# Substitutions in an antibody Fv against an eL8-family protein

The target is a ribosomal protein eL8/eL30/eS12/Gadd45 domain-containing protein from Obtectomera: MGKIKQEPVEQEEQGDVSIKNEPQSYDEKVDHCSVIAKPMAPKKLSKKIYKLIKKSTSHKNYIRNGLKIVQKQLRLGEKGLVFFAGDISPIEIMCHLPAVCEEKDIPYCYTPSRKDIGAAMGTMRGCVMVLVKEHEDYKDLFDEVRGEIKLLGHPI

The starting binder is an antibody Fv: VH: EVQLVQSGAEVKKPGASVKVSCKASGYSFIYYPIHWVRQAPGQGLEWIGGILALFNLLFYRRKFQGRVTMTADTSTSTVYMELSSLRSEDTAVYYCARQGGLFFTFDYWGQGTLVTVSS VL: DVQVTQSPSSLSASVGDRVTITCRSSESLKDIEGENVLSWYLHKPGKAPQLLIYEDDERASGVPDRFSGSGSGTDFTLTISSLQPEDFATYYCQQALILPPTFGQGTKVEIK

Structure prediction before any mutation:
């Protein structure tokens, strides 16, 4: 219901170096996104997307990440859900893949941060895009996310 | 077969404008960016800008910003590039080119349009 | 802007010769996945440029296998293994990673 979400503060008390990493709020992350990063997943949907990505990593052939790899999979006719990071600059590098998704009728959307996609993948590196394929182990979540993406509308 | 067919040669005076057309056929026009590249006499190739009609996305090289306008007519599968305030150094062959993939590589090109700016 | 510089500016060769053209970028052309993003074009007088090689070493559709590309980040090579009469033209490299895309000054290949 009315939850107040506090931003976590990463604290390290170790040794000879003090390291401070201040996480950004959803609104701050969206502020760093390109104006062409549309449709943008709302906060609740973004969290479901990260959960879906995390679950799909248990099935190596059911998640693809990377510009060249995802482009190849889409051109080969692979289906699924595509998620783009909205904070990639310059976004012009990625404008073609959303157009391929539209041409091939593949549901897609943006989430605010490549670091959050990377975290869901289990990596410290940012991930600029992923393709998630349907699998029985997460089918209910997959179908829920697909339905919500379709309600976001087109950027046109 | 992918084809890009451009309008014919133009002769213009300094200060005038020119509008070059590029008609696309053989593919789903709105899903692929169309770029404009020119070559002045004795010079190399110079990118001007590009348009992705699907999202109405426009990219302009800073040098040309304010003088170049690109538009698309989806009903005729045609893009237009208009260059205003012409100078003698704008004399060049102007090409349209399709971006066929993720990166700014041009897989199909129009035949070119010679624009001559002379007093 | 990323500068790309070709060498040589021109060369003369005979049919059957192996021809090598180099391209050097002022910045790394590796994408975020480590792949080289450089293209090569052939341009004949009165004709449109023709894509030969994209992404450093991928041959465009319909391009003969005598054309090959290779490179490492900033240094790239187009090789024609056995020059044919139809291969005399001007060749351009182009960095395709970062806006604005930029072209080398060209290498004119003349048949002796």

Binder residues are labelled HC (heavy chain) or LC (light chain), and unlabelled residues belong to the target. Numbering is sequential along each chain.

The site is largely helical. The heavy-chain loops cover E92 through E103 and reach Q71 and R75, while the light chain meets L67, K68, E92 and V128. All structures and all gains or losses in binding come from computation, with no measurement to confirm them. Each step modifies the parent sequence, meaning the best design so far.

## Step 1: HC F103->Y and LC I32->F

What happens when one aromatic ring gains a hydroxyl and another replaces an isoleucine?

Result: The variant outperforms the start in silico and becomes the parent sequence. HC Y103 rests against I93, as the phenylalanine does. LC F32 keeps V128 and trades L67 for I88, so its larger surface may suit this nonpolar patch. The binder also shifts, adding a backbone hydrogen bond from HC Y31 to H96. Neither substitution can be credited alone.

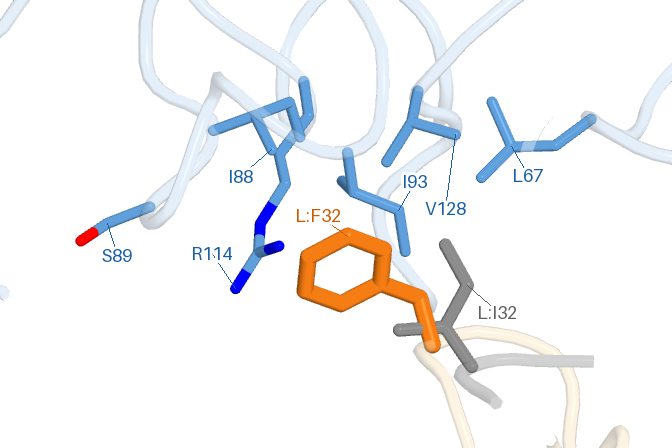
LC I32->F near L67, I88 and V128, with the old side chain gray, the new one orange and target residues blue. Dashes in these pictures mark polar contacts in a single prediction; some don't hold up in repeat predictions, and the text doesn't count them.

## Step 2: HC Y31->H and HC L52->D

How do histidine and aspartate fare in the first two heavy-chain loops?

Result: They are predicted to be highly damaging and are discarded. In the parent sequence, HC Y31 lies against E102 and E103, and HC L52 against C95. The variant cannot be placed reliably, so its contacts are unknown. Burying a charge beside C95 is one plausible cost.

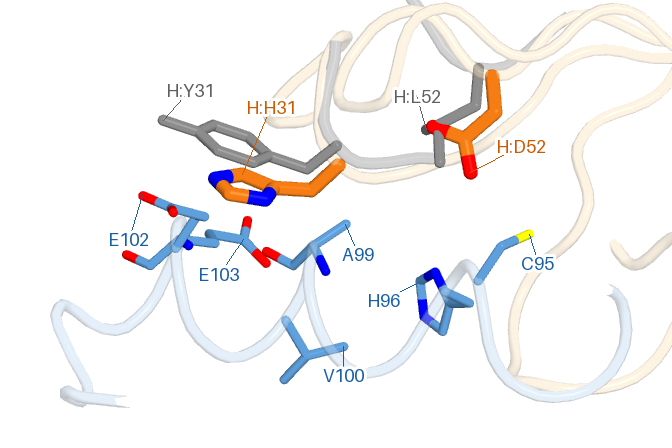
HC Y31->H and HC L52->D, overlaid on the parent pose near C95, E102 and E103.

## Step 3: HC Y31->S and HC L54->V

What follows from shrinking two side chains near E102?

Result: This design is predicted to bind more tightly, and both substitutions carry forward. HC S31 gives up tyrosine's packing on the glutamates but keeps the backbone bond to H96, touches A99 and hydrogen-bonds to E103. HC V54 retains A99 while losing E102 and I156. HC S28 also bonds to E103, so new polar contacts may offset the lost surface.

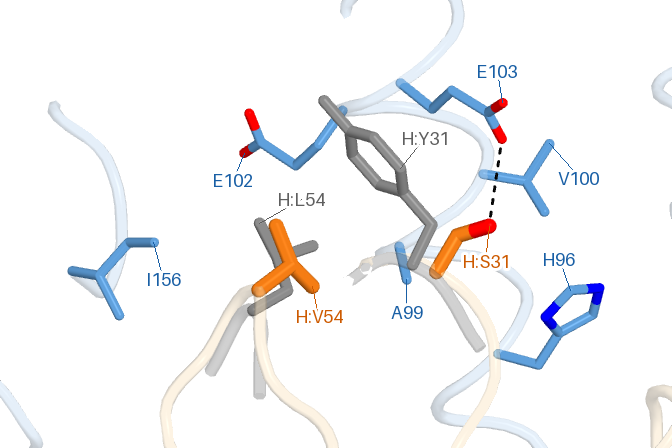
HC Y31->S and HC L54->V beside H96, A99, E102 and E103.

## Step 4: HC L57->N and HC Q99->V

What if one position turns polar and another nonpolar?

Result: The pair is expected to hurt greatly, so the parent sequence stands. HC N57 only grazes I36, where leucine packs, and HC V99 loses glutamine's faint contact with I93. The backbone bonds from HC S31 to H96 and HC L102 to Q71 also disappear, suggesting a disturbance across several loops.

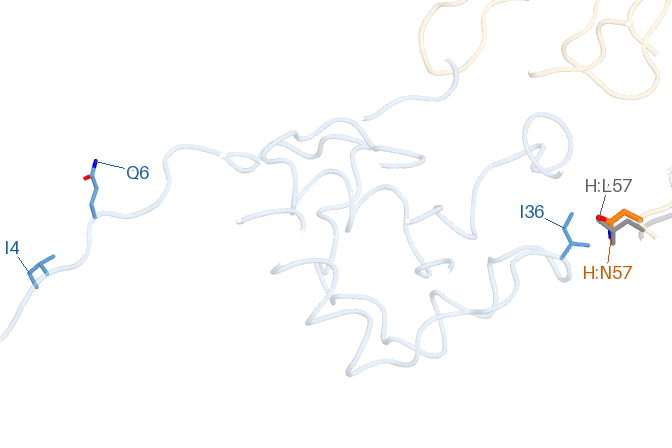
HC L57->N with I4, Q6 and I36.

## Step 5: HC P33->A and HC L57->I

Does it matter if a proline is removed and a leucine becomes its isomer?

Result: The variant underperforms in silico and is dropped. HC I57 still meets I36, while HC A33 loses proline's marginal contact with C95. Nearby, HC S31 loses its bond to H96 and HC Y32 its packing there. Proline may help shape this loop, although its effect is not isolated.

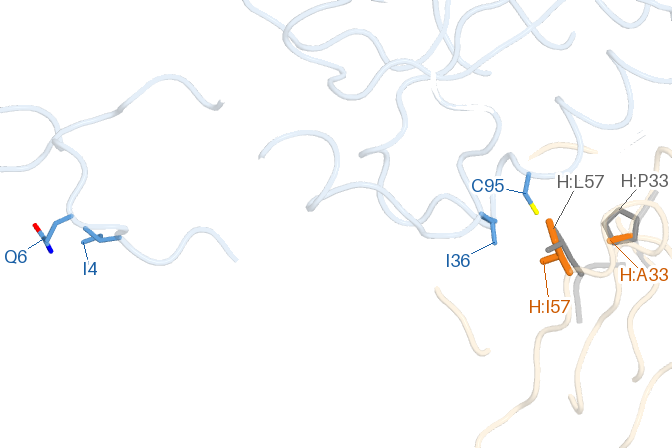
HC L57->I and HC P33->A near I36 and C95.

## Step 6: HC S31->Y and HC L58->I

How does restoring tyrosine work alongside a leucine-to-isoleucine swap?

Result: The pair is predicted to be tolerated, with essentially no change, and the parent sequence is retained. HC Y31 keeps the H96 and A99 contacts and packs against E102 and E103, but both serine hydrogen bonds to E103 vanish as the pose shifts. HC I58 loses a glancing contact with K5. Gains and losses may cancel.

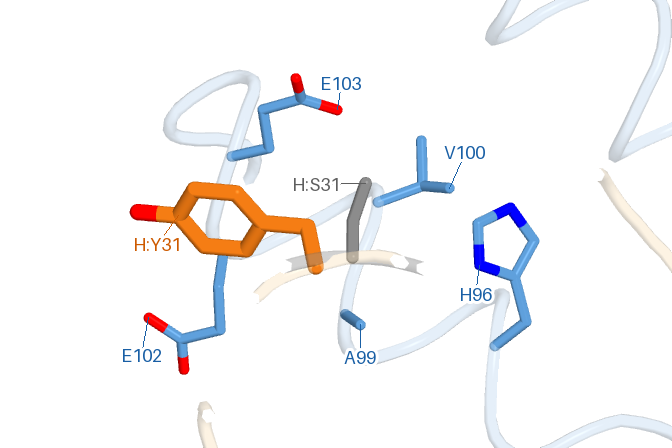
HC S31->Y facing H96, A99, E102 and E103.

## Step 7: HC N56->P and LC E58->D

What do a proline and a shorter acid do at the edge of the interface?

Result: The design is predicted to bind more weakly and is set aside. HC P56 loses asparagine's light touch on G2 and K3, while LC D58, like glutamate, only brushes K68. The binder moves, with HC S31 and HC Y32 exchanging H96 contacts for R75, and HC L52 leaving C95. Proline's restricted backbone could be responsible.

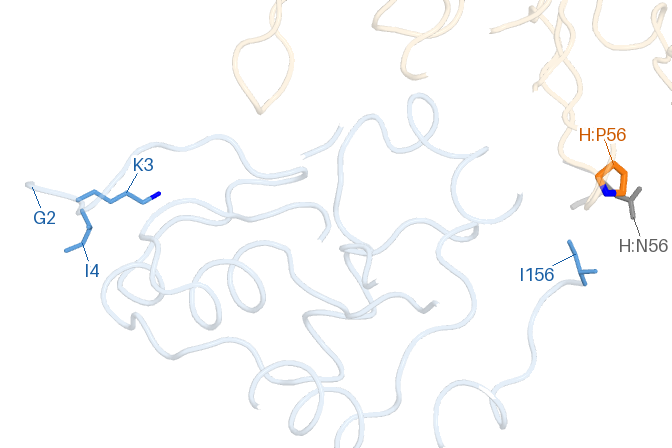
HC N56->P near G2, K3, I4 and I156.

## Step 8: HC N56->W and HC G101->T

How does added bulk in two heavy-chain loops affect the design?

Result: It underperforms by a wide margin in silico, and neither substitution is kept. HC W56 finds no stable contact in place of asparagine's faint ones. HC T101 hydrogen-bonds to Q71, but the pose changes and HC S31 loses its H96 bond and A99 packing. The original glycine sits close to Q71, R75, I93 and H96, where a side chain may not fit without displacing the binder.

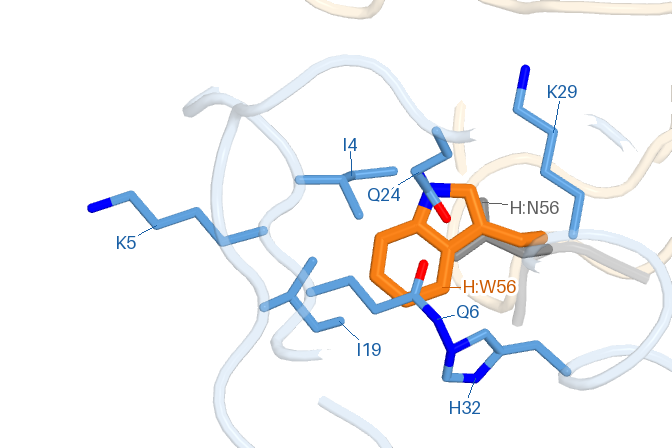
HC N56->W near I4, K5 and Q6, with the parent binder overlaid on the new pose.

## Step 9: HC S31->Y and LC L99->V

What if the same tyrosine comes with a shorter side chain in the third light-chain loop?

Result: This combination is predicted to be advantageous and becomes the parent sequence. HC Y31 again replaces serine's E103 hydrogen bond with packing on E102 and E103. LC V99 meets P90, whereas leucine meets P8 and E92, and HC V54 gains I156. The neutral outcome of step 6 points toward valine as the contributor, though tyrosine has a different partner there.

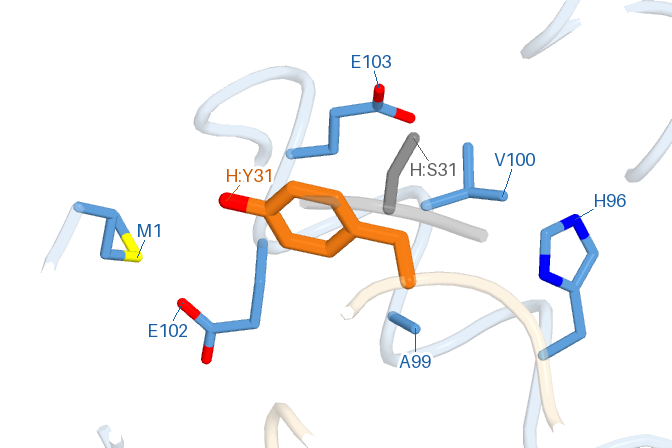
HC S31->Y alongside H96, A99, E102 and E103.

## Step 10: HC F59->Q and HC Y103->V

What is the effect of exchanging two aromatics for glutamine and valine?

Result: Much weaker binding is predicted, leaving the parent sequence in place. There, HC F59 lies against E92, while HC Y103 packs against I93 and shares a backbone-to-backbone hydrogen bond with it. The variant has no trustworthy modelled position, so lost aromatic packing is only a possible explanation.

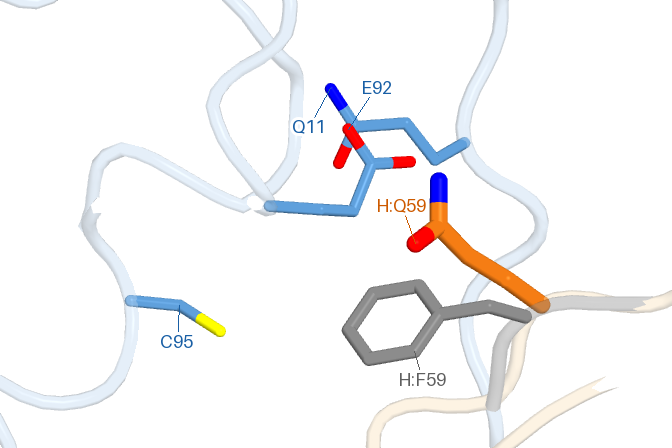
HC F59->Q, superimposed on the parent pose near Q11, E92 and C95.

## Step 11: HC A53->E and HC F104->R

How does the interface respond to two new charges?

Result: They are expected to hurt substantially and are not adopted. HC E53 forms a salt bridge to K3, where alanine has no lasting contact. HC R104, however, only skims E92 and I93, both of which phenylalanine packs against, and HC Y31 loses its H96 bond. Despite its charge, E92 appears better served here by a ring.

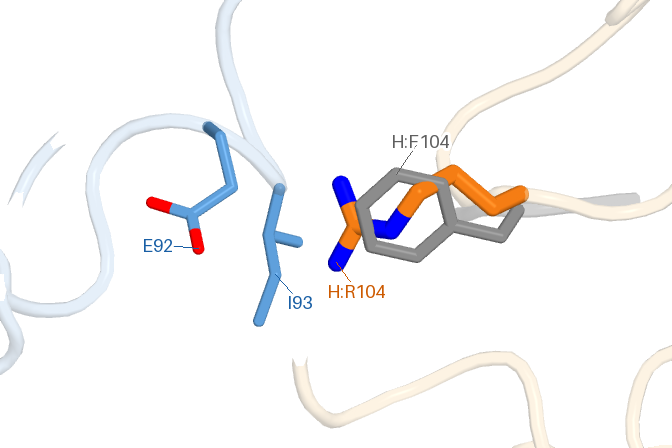
HC F104->R beside E92 and I93, with the parent binder placed on the new pose.

## Step 12: HC Y31->N and HC L52->Y

What comes of removing a tyrosine from one loop and adding one to the next?

Result: In silico the variant underperforms heavily, and it is rejected. HC N31 keeps A99 and hydrogen-bonds to E103, but loses the H96 bond and glutamate packing. HC Y52 keeps leucine's C95 contact, adds H96 and bonds to both backbones. The pose shifts, however, and HC F55 leaves P98 and A99. The new contacts may come at their neighbours' expense.

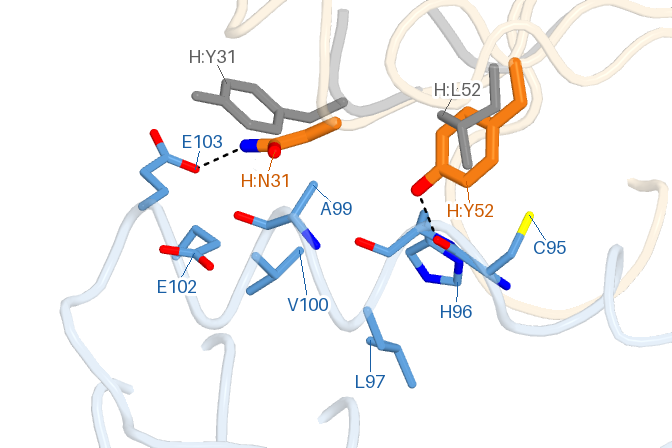
HC Y31->N and HC L52->Y around C95, H96, A99 and E103.

## Step 13: HC L52->F and LC F32->W

What does enlarging two hydrophobic side chains do?

Result: The change is predicted to be very damaging, so the parent sequence remains. HC F52 extends from C95 to H96 and A99. LC W32 preserves packing on L67, I88, I93 and V128 and adds a backbone bond to R125. HC F55 loses I156, but the contacts do not explain so large a drop.

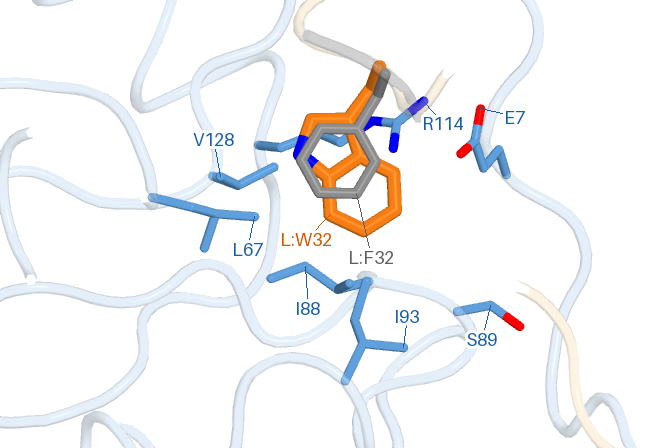
LC F32->W among L67, I88, I93 and V128.

## Step 14: LC I98->K and LC V99->L

How does leucine fare when restored next to a new lysine?

Result: Binding is predicted to weaken, and the pair is discarded. Neither LC I98 nor LC K98 engages the target steadily. LC L99 returns to E92 and gives up valine's P90 contact. This agrees with step 9 in suggesting a preference for valine, though lysine could have an indirect cost.

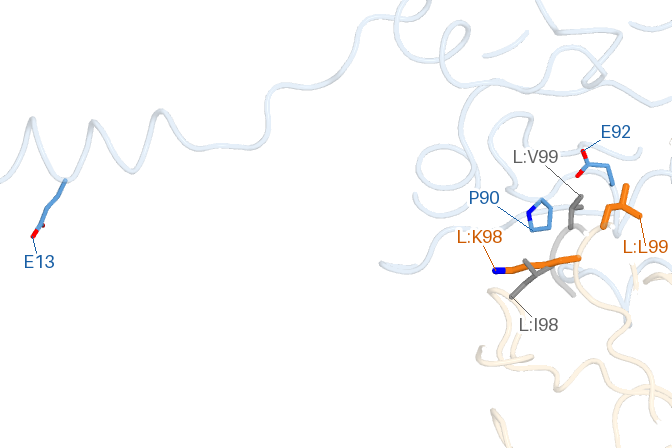
LC V99->L and LC I98->K near E13, P90 and E92.

## Step 15: HC F55->L and HC G100->N

What happens when leucine replaces a ring and asparagine replaces a glycine?

Result: The variant underperforms in silico and is not carried forward. HC N100 preserves the backbone bond to R75. HC F55 spans P98, A99, E102, P155 and I156, whereas leucine retains only P98, and HC V54 also loses I156. Reduced coverage of this patch is the likeliest cause.

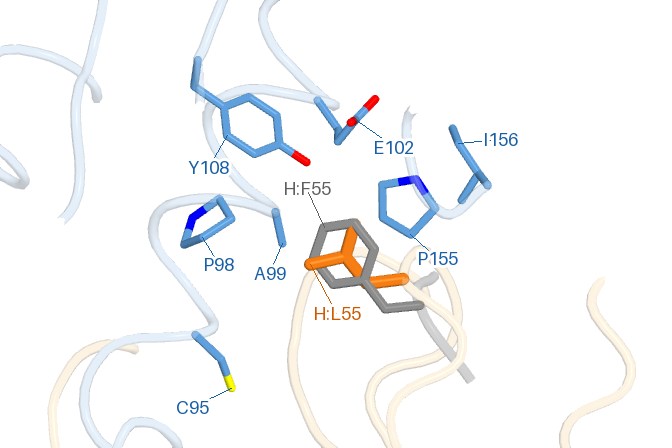
HC F55->L with P98, A99, E102, P155 and I156.

## The final design

The best design comes from step 9: VH: EVQLVQSGAEVKKPGASVKVSCKASGYSFIYYPIHWVRQAPGQGLEWIGGILAVFNLLFYRRKFQGRVTMTADTSTSTVYMELSSLRSEDTAVYYCARQGGLYFTFDYWGQGTLVTVSS VL: DVQVTQSPSSLSASVGDRVTITCRSSESLKDFEGENVLSWYLHKPGKAPQLLIYEDDERASGVPDRFSGSGSGTDFTLTISSLQPEDFATYYCQQALIVPPTFGQGTKVEIK

It carries HC L54->V, HC F103->Y, LC I32->F and LC L99->V, with HC Y31 back as it began. It is predicted to bind far more tightly than the start, and its interface is modelled with confidence.

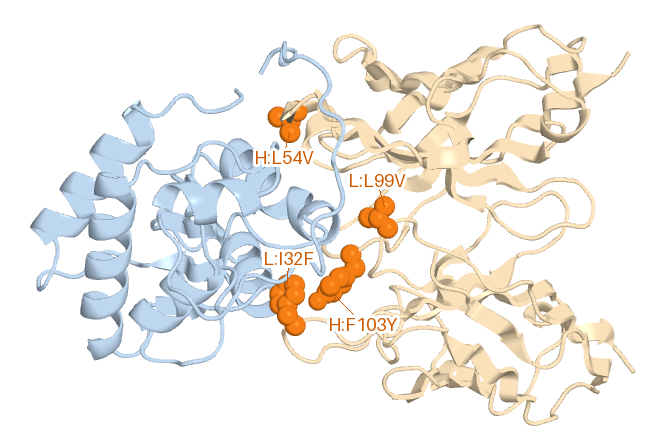
The final complex, with the target pale blue, the binder pale orange and side chains that differ from the start as orange spheres.

## What this target wants from a binder

The predictions favor aromatic packing: HC F55 over P98, P155 and I156; HC F59, HC Y103 and HC F104 around E92 and I93; and LC F32 on L67, I88, I93 and V128. Aliphatic side chains fill in, with HC L52 on C95, HC V54 on I156, HC L57 on I36, HC L102 against L67, M94 and L97, and LC V99 on P90.

The favored design also pairs the acidic LC E35 and LC E55 with K68 and keeps backbone hydrogen bonds to Q71, R75, I93 and H96. Either tyrosine or serine at HC 31 can support the H96 bond.

The predictions disfavor charge or rings at HC 52, replacing the aromatics above with nonaromatic residues, and changes to loop glycines or prolines. Because the substitutions come in pairs, these preferences remain inferences. Extra contacts alone are not expected to help when they displace existing ones.